# Side-chain replacements in a minibinder for a HEPN AbiU2-like protein

The target is a HEPN AbiU2-like domain-containing protein from Xanthomonadaceae.

Target sequence: MGSNKQLTRRQMKMGLYKLTLARSDFFASRKACAYMVKHVTGFDHPLYYHLYASSVVSYAKPFVNSAIGVLPSRWAKFEHRWMTDVHNDVIRARHEVIAHNDQNARKLTIVPPGAAPDDIVPMSRIGIALKLDTYYISGGLFSSLGQVCQYQIDRLNKAIDDALDELYEGRELPSESFELTLDDEL

Starting minibinder sequence: MGPIEQVNVAAREIYDREGTLTRAQVEAAIRKYFPDVTAEESIREITNVFYGFFKEYYGDLPD

Backbone model:
Amino acid sequence: MGSNKQLTRRQMKMGLYKLTLARSDFFASRKACAYMVKHVTGFDHPLYYHLYASSVVSYAKPFVNSAIGVLPSRWAKFEHRWMTDVHNDVIRARHEVIAHNDQNARKLTIVPPGAAPDDIVPMSRIGIALKLDTYYISGGLFSSLGQVCQYQIDRLNKAIDDALDELYEGRELPSESFELTLDDEL
Amino acid sequence: MGPIEQVNVAAREIYDREGTLTRAQVEAAIRKYFPDVTAEESIREITNVFYGFFKEYYGDLPD
């Protein structure tokens, strides 16, 4: 019941799961963004698309439906408008990454025999090659996304600390690591 | 160039020149390129966000 002032222990544990998984996803996106900013100078980098896809999909993951549900809507709200714009752009870009075969995002080029392709490896029996190009968002997105990831991580860290205090403050804990389970008293 | 890229460029220039980057230097860039942000709490928050991300790709930084 959403009007109850106090969450059950099971609900608190599910909340901690959700926050922890979201933080892990933002860590993954931030790492991809950091690598892009530091090492990738253009669309022709062989890993450009993979790093782009990783950064976008990982960031969006806490906001798509899953067995544990999505993050509350407050996690999609930002004090600064540019962060909101980046968030919305990434959510939209995630749809384009998943809809990989969208004709508007891809161009098929026929390379006839004798044409000098730069990176075409497989050739047909009659010497024709196929080149598939994908249009990408510029590298400026990755530095902006990295900052938004950091903002999310910073406020998730506080929320996770609060959740741990609520679950475990004042309790005697075992000396060994234990798995969080929803129906356990611990 | 937007303010986010201006801060990133300024930070890269400092890092390339000095071999490191401090929180105070990032704050100075935030104040310069985000002049509409005047609340000290907001400046600190944005500085922490930029500096935290810079630590991810510049490695260990002093703060």

Every structure and outcome here is a computed prediction, not a measurement.

## Binder helix 3 near target Q147

The first variant makes the replacement F53E in binder helix 3, and it ranks worse than the starting design. The original phenylalanine rests against target R30, C33, A34, G146 and Q147, whereas the glutamate version cannot be placed reliably on the target. Burying a charge among these residues probably costs more than any attraction to R30 repays. The starting design remains the current lead.

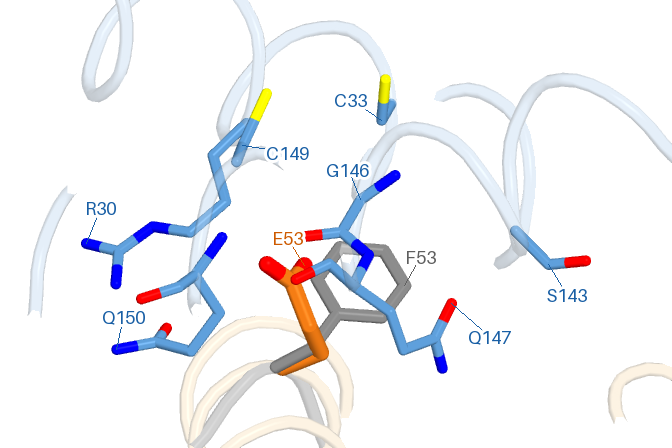
F53E is overlaid on the earlier pose near target R30, C33, G146 and Q147, with the old side chain gray, the new one orange and target residues blue. The close-ups each come from a single predicted structure, whose polar contacts are dashed; the text follows the consensus of the predictions, so the two can differ.

F50N, one helical turn earlier, underperforms in silico. Binder F50 lies against target W82 and Q147, and with asparagine there the binding mode becomes uncertain. A small polar amide is likely a poor substitute for an aromatic ring beside tryptophan.

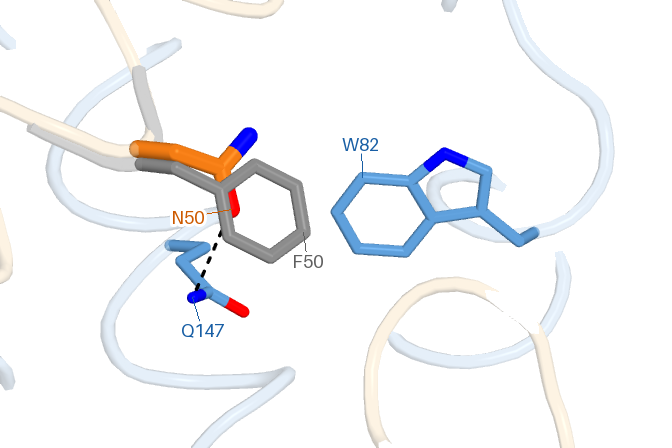
F50N is shown with target W82 and Q147.

Back at position 53, F53H is predicted to weaken binding, so phenylalanine stays. No dependable arrangement emerges to show whether histidine reaches the patch around target C33, A34 and G146. It keeps a flat ring, but a smaller and more polar one, which suggests that aromatic character alone is not enough.

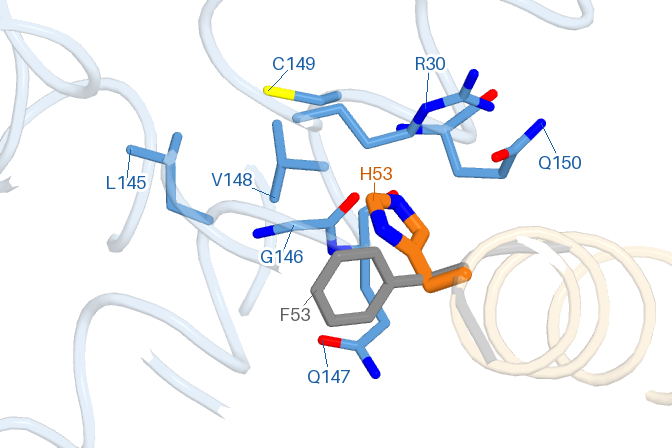
F53H is laid onto the earlier pose beside target R30, G146, Q147 and Q150.

## The target loop at E79 and H80

The replacement I46L, also in helix 3, ranks better and becomes the current lead. Both side chains touch target H80, so the contacts do not explain the gain. Leucine branches farther from the backbone and generally suits a helix better than isoleucine, which may help here.

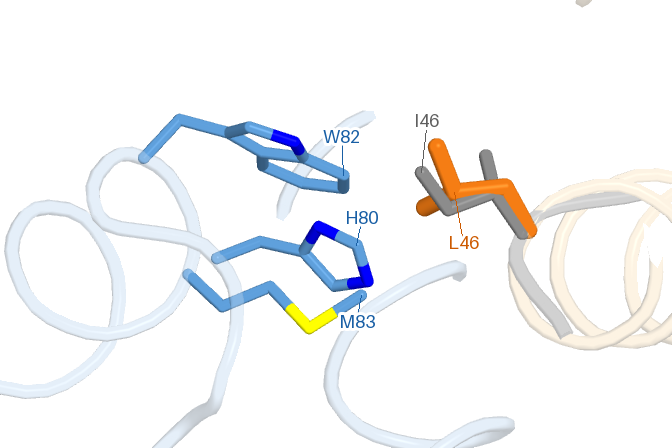
I46L appears beside target H80, W82 and M83.

At the same position, L46R ranks far worse than the current lead. Leucine offers target H80 a compact nonpolar surface, while arginine leaves the complex without a convincing geometry. A long, charged side chain may be hard to accommodate against this histidine.

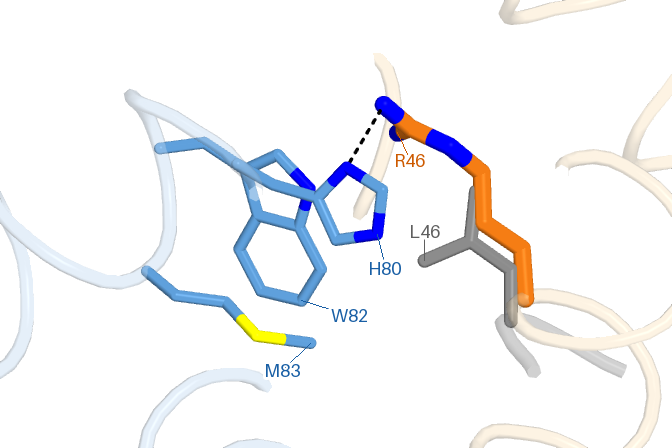
L46R is drawn with target H80, W82 and M83.

A turn earlier in the helix, S42Y is expected to reduce affinity sharply. In the current lead, binder S42 forms a hydrogen bond with target E79, but the tyrosine variant has no clear placement. Tyrosine also carries a hydroxyl, though its bulky ring probably holds that group too far out to serve the same purpose.

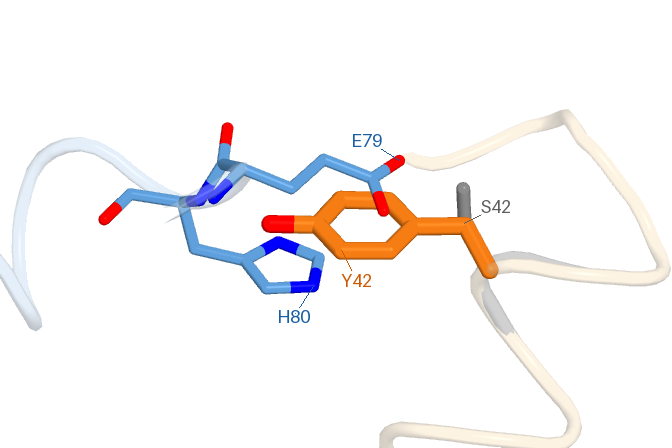
S42Y is superimposed on the earlier pose next to target E79 and H80.

The variant E45L underperforms by a wide margin in silico. Binder E45 hydrogen-bonds to target H80 and leans on Y151, although it also sits near the like charge of E79. Leucine removes that possible repulsion, yet the predicted docking becomes unreliable. The polar link to H80 may be worth more than the nearby charge costs.

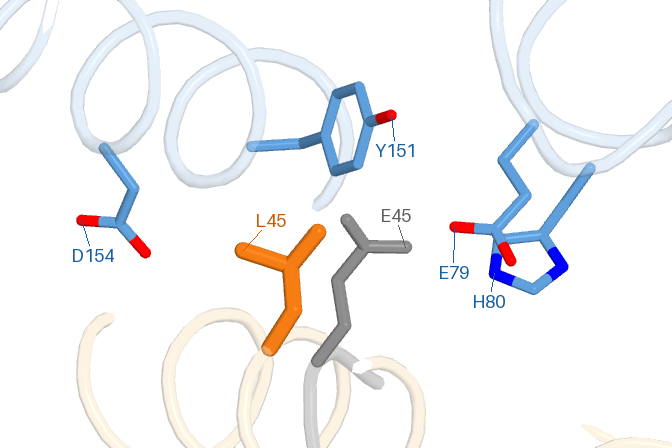
E45L is shown among target E79, H80, Y151 and D154.

With E45W, the design ranks far worse, and glutamate is retained. Tryptophan could in principle stack against target H80 or Y151, but no trustworthy complex results. Taken with the leucine variant, this suggests that hydrophobic surface, whether aliphatic or aromatic, cannot stand in for glutamate's hydrogen bond.

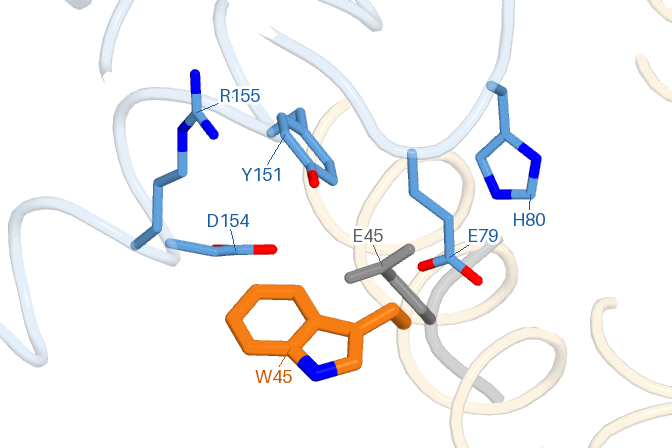
E45W appears with target E79, H80, Y151, D154 and R155.

## The central face of binder helix 3

V49L is predicted to weaken binding substantially. Binder V49 nestles against target M83, Q147 and Y151, and the leucine variant finds no well-defined position on the target. Both residues are hydrophobic, so the likely problem is shape: leucine reaches farther and may hold the helices apart.

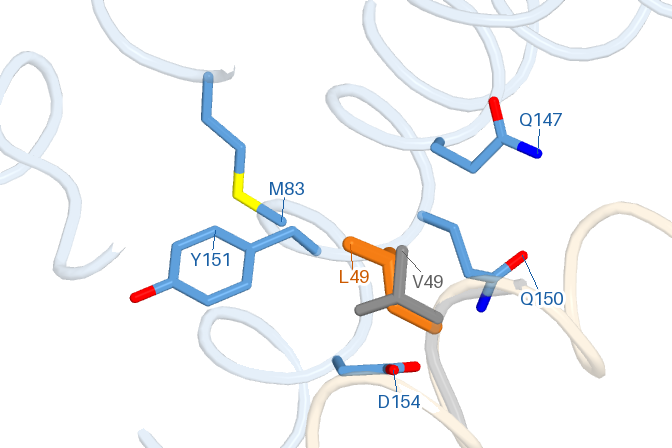
V49L is overlaid on the earlier pose among target M83, Q147, Q150 and Y151.

F53I, a turn along, ranks far worse. In the current lead, the phenyl ring spans target R30, C33, A34 and V37 on one side and S143, G146 and Q147 on the other. With isoleucine, the binder's placement is in doubt, perhaps because a shorter, branched side chain cannot bridge these helical surfaces.

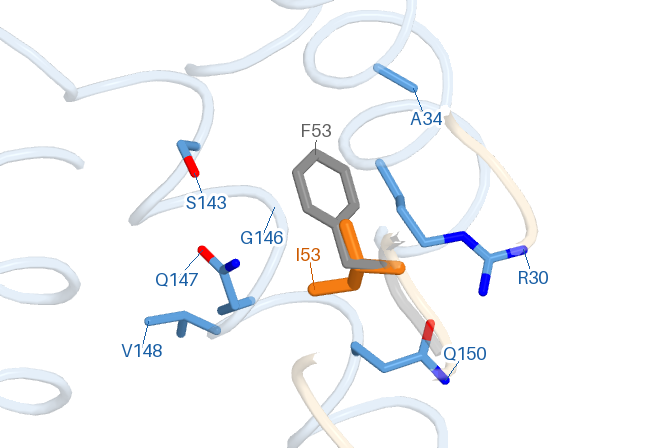
F53I is set on the earlier pose near target R30, A34, G146 and Q147.

The related replacement F53L underperforms heavily in silico. Leucine is nonpolar and comfortable in a helix, yet it yields no credible substitute for the ring's contacts. Together, the glutamate, histidine, isoleucine and leucine variants suggest that this site needs a side chain that is at once large, flat and nonpolar. The current lead still carries only I46L.

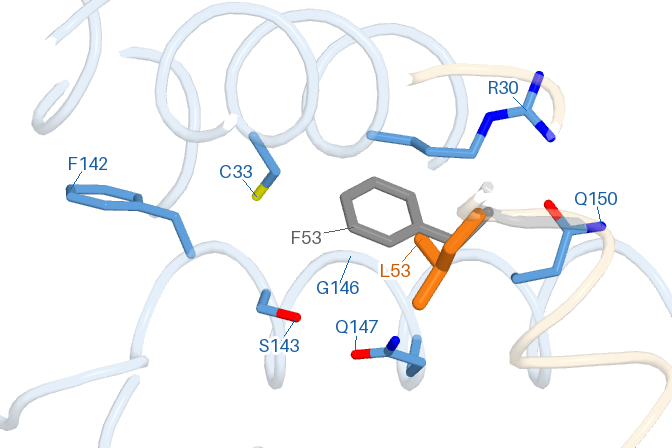
F53L is laid onto the earlier pose beside target R30, C33, S143 and G146.

## Around target W82 and H80

In binder helix 1, I4P outperforms the current lead in silico and is carried forward alongside I46L. Proline touches target W82 as isoleucine does, while binder N8 loses a hydrogen bond to target S143. These contacts do not account for the improvement. Proline is often tolerated in the first turn of a helix, and it may stiffen this end while presenting its ring to the tryptophan.

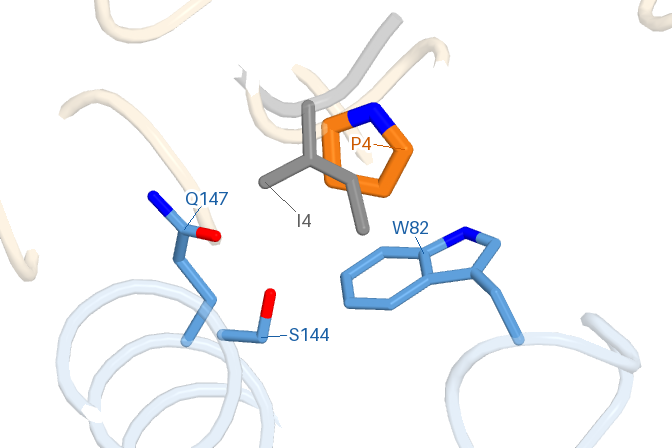
I4P is shown with target W82, S144 and Q147.

On that background, L46K is expected to reduce affinity greatly, and leucine stays. The contact between binder L46 and target H80 gives way to an unresolved binding mode. Lysine thus echoes arginine, supporting the inference that this position prefers a nonpolar side chain to a long, positively charged one.

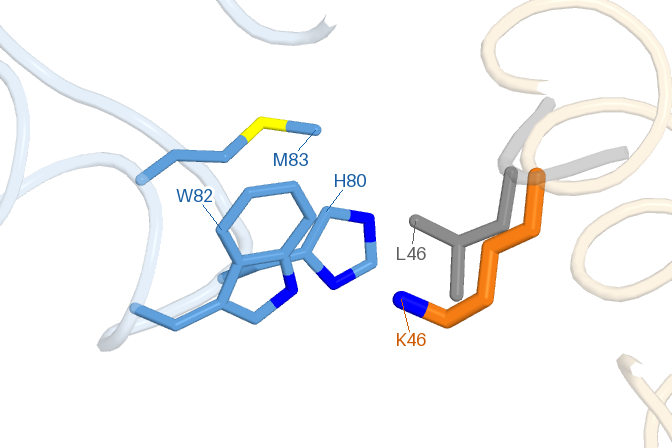
L46K is drawn beside target H80, W82 and M83.

## The target helix at V37 and K38

R12I, farther along binder helix 1, ranks far worse and is not kept. Arginine has no consistent target contact in the current lead, and isoleucine only grazes target V37. Elsewhere, binder E5 gains a hydrogen bond to target S144, but binder F53 parts from target S143, binder E56 parts from target A34, and binder Y57 loses its backbone hydrogen bond with target K38. The replacement may shift how the whole binder sits, so a residue without a steady contact is not necessarily free to change.

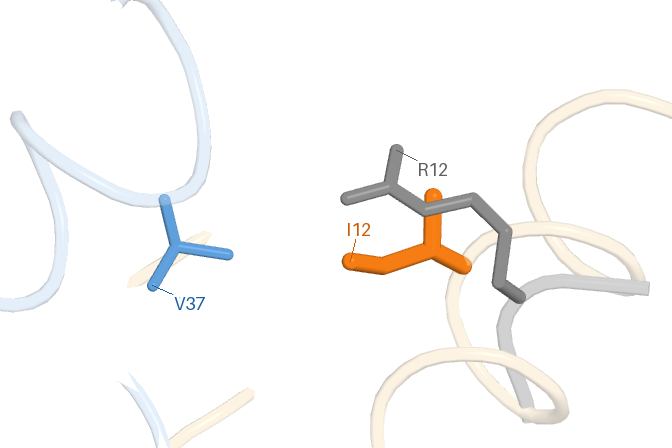
R12I appears next to target V37.

Y57V, late in helix 3, is predicted to strengthen binding greatly, and it joins I4P and I46L in the current lead. Valine keeps tyrosine's contacts with target A34, V37 and K38, though not the backbone hydrogen bond with K38. Meanwhile, binder R12 gains a hydrogen bond to the backbone of target V37, and binder V49 reaches target Q150. The smaller side chain plausibly covers the same patch while letting the rest of the binder settle more snugly.

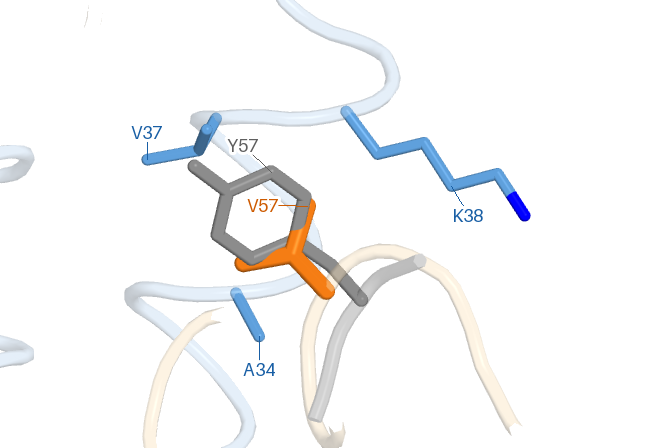
Y57V is shown against target A34, V37 and K38.

## The target helix at Q150 and Y151

The variant V49N underperforms markedly in silico, leaving the current lead unchanged. Valine touches target Q147, Q150 and Y151, while asparagine retains only Q150 and Y151. Binder F53 picks up target Q150, but binder E45 loses both its hydrogen bond to target H80 and its contact with Y151, and binder V57 separates from target K38. Read alongside V49L, this suggests that position 49 depends on both the compact shape and the nonpolar character of valine.

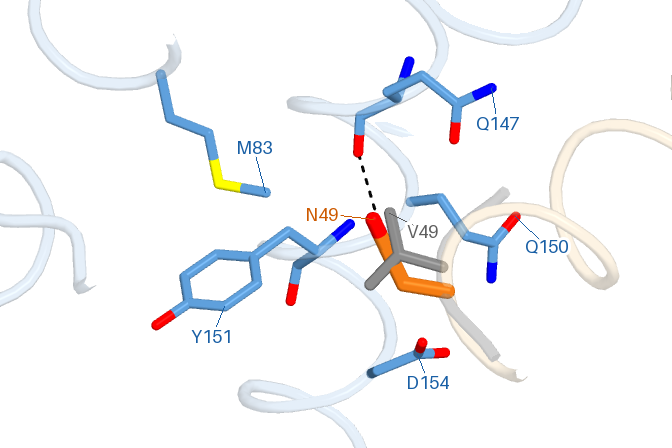
V49N is drawn among target M83, Q147, Q150 and Y151.

## The whole interface

The best design overall combines I4P, I46L and Y57V. It ranks far better than the start, and its interface is predicted with confidence.

Final minibinder sequence: MGPPEQVNVAAREIYDREGTLTRAQVEAAIRKYFPDVTAEESIRELTNVFYGFFKEVYGDLPD

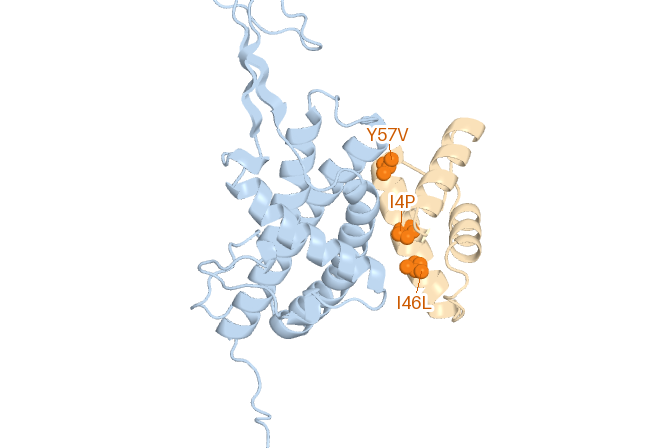
The final complex shows the target in pale blue and the binder in pale orange, with the side chains from I4P, I46L and Y57V as orange spheres.

The predictions favor a binder whose helix 3 presents a closely fitted nonpolar face. That means phenylalanine at 53 to span the target surfaces around A34 and G146, phenylalanine at 50 against target W82 and Q147, compact valine at 49 beside target Y151, and leucine at 46 on target H80. At 57, valine is preferred to tyrosine against target A34, V37 and K38. Outside this helix, binder P4 and F34 also cover target W82.

Around that face, the models favor keeping polar partners: binder S42 for target E79, binder E45 for target H80, and binder R12 for the backbone of target V37. The final model also has hydrogen bonds from binder E5 to target S144 and from binder N8 to target Q147 and the S143 backbone, plus a salt bridge between binder E56 and target R30, although no variant tests those binder positions.

The replacements to avoid, because they are predicted to weaken binding, put positive charge at 46, a small amide at 49 or 50, extra bulk at 42 or 49, a hydrophobic residue at 12 or 45, or a smaller side chain in place of the phenyl ring at 53.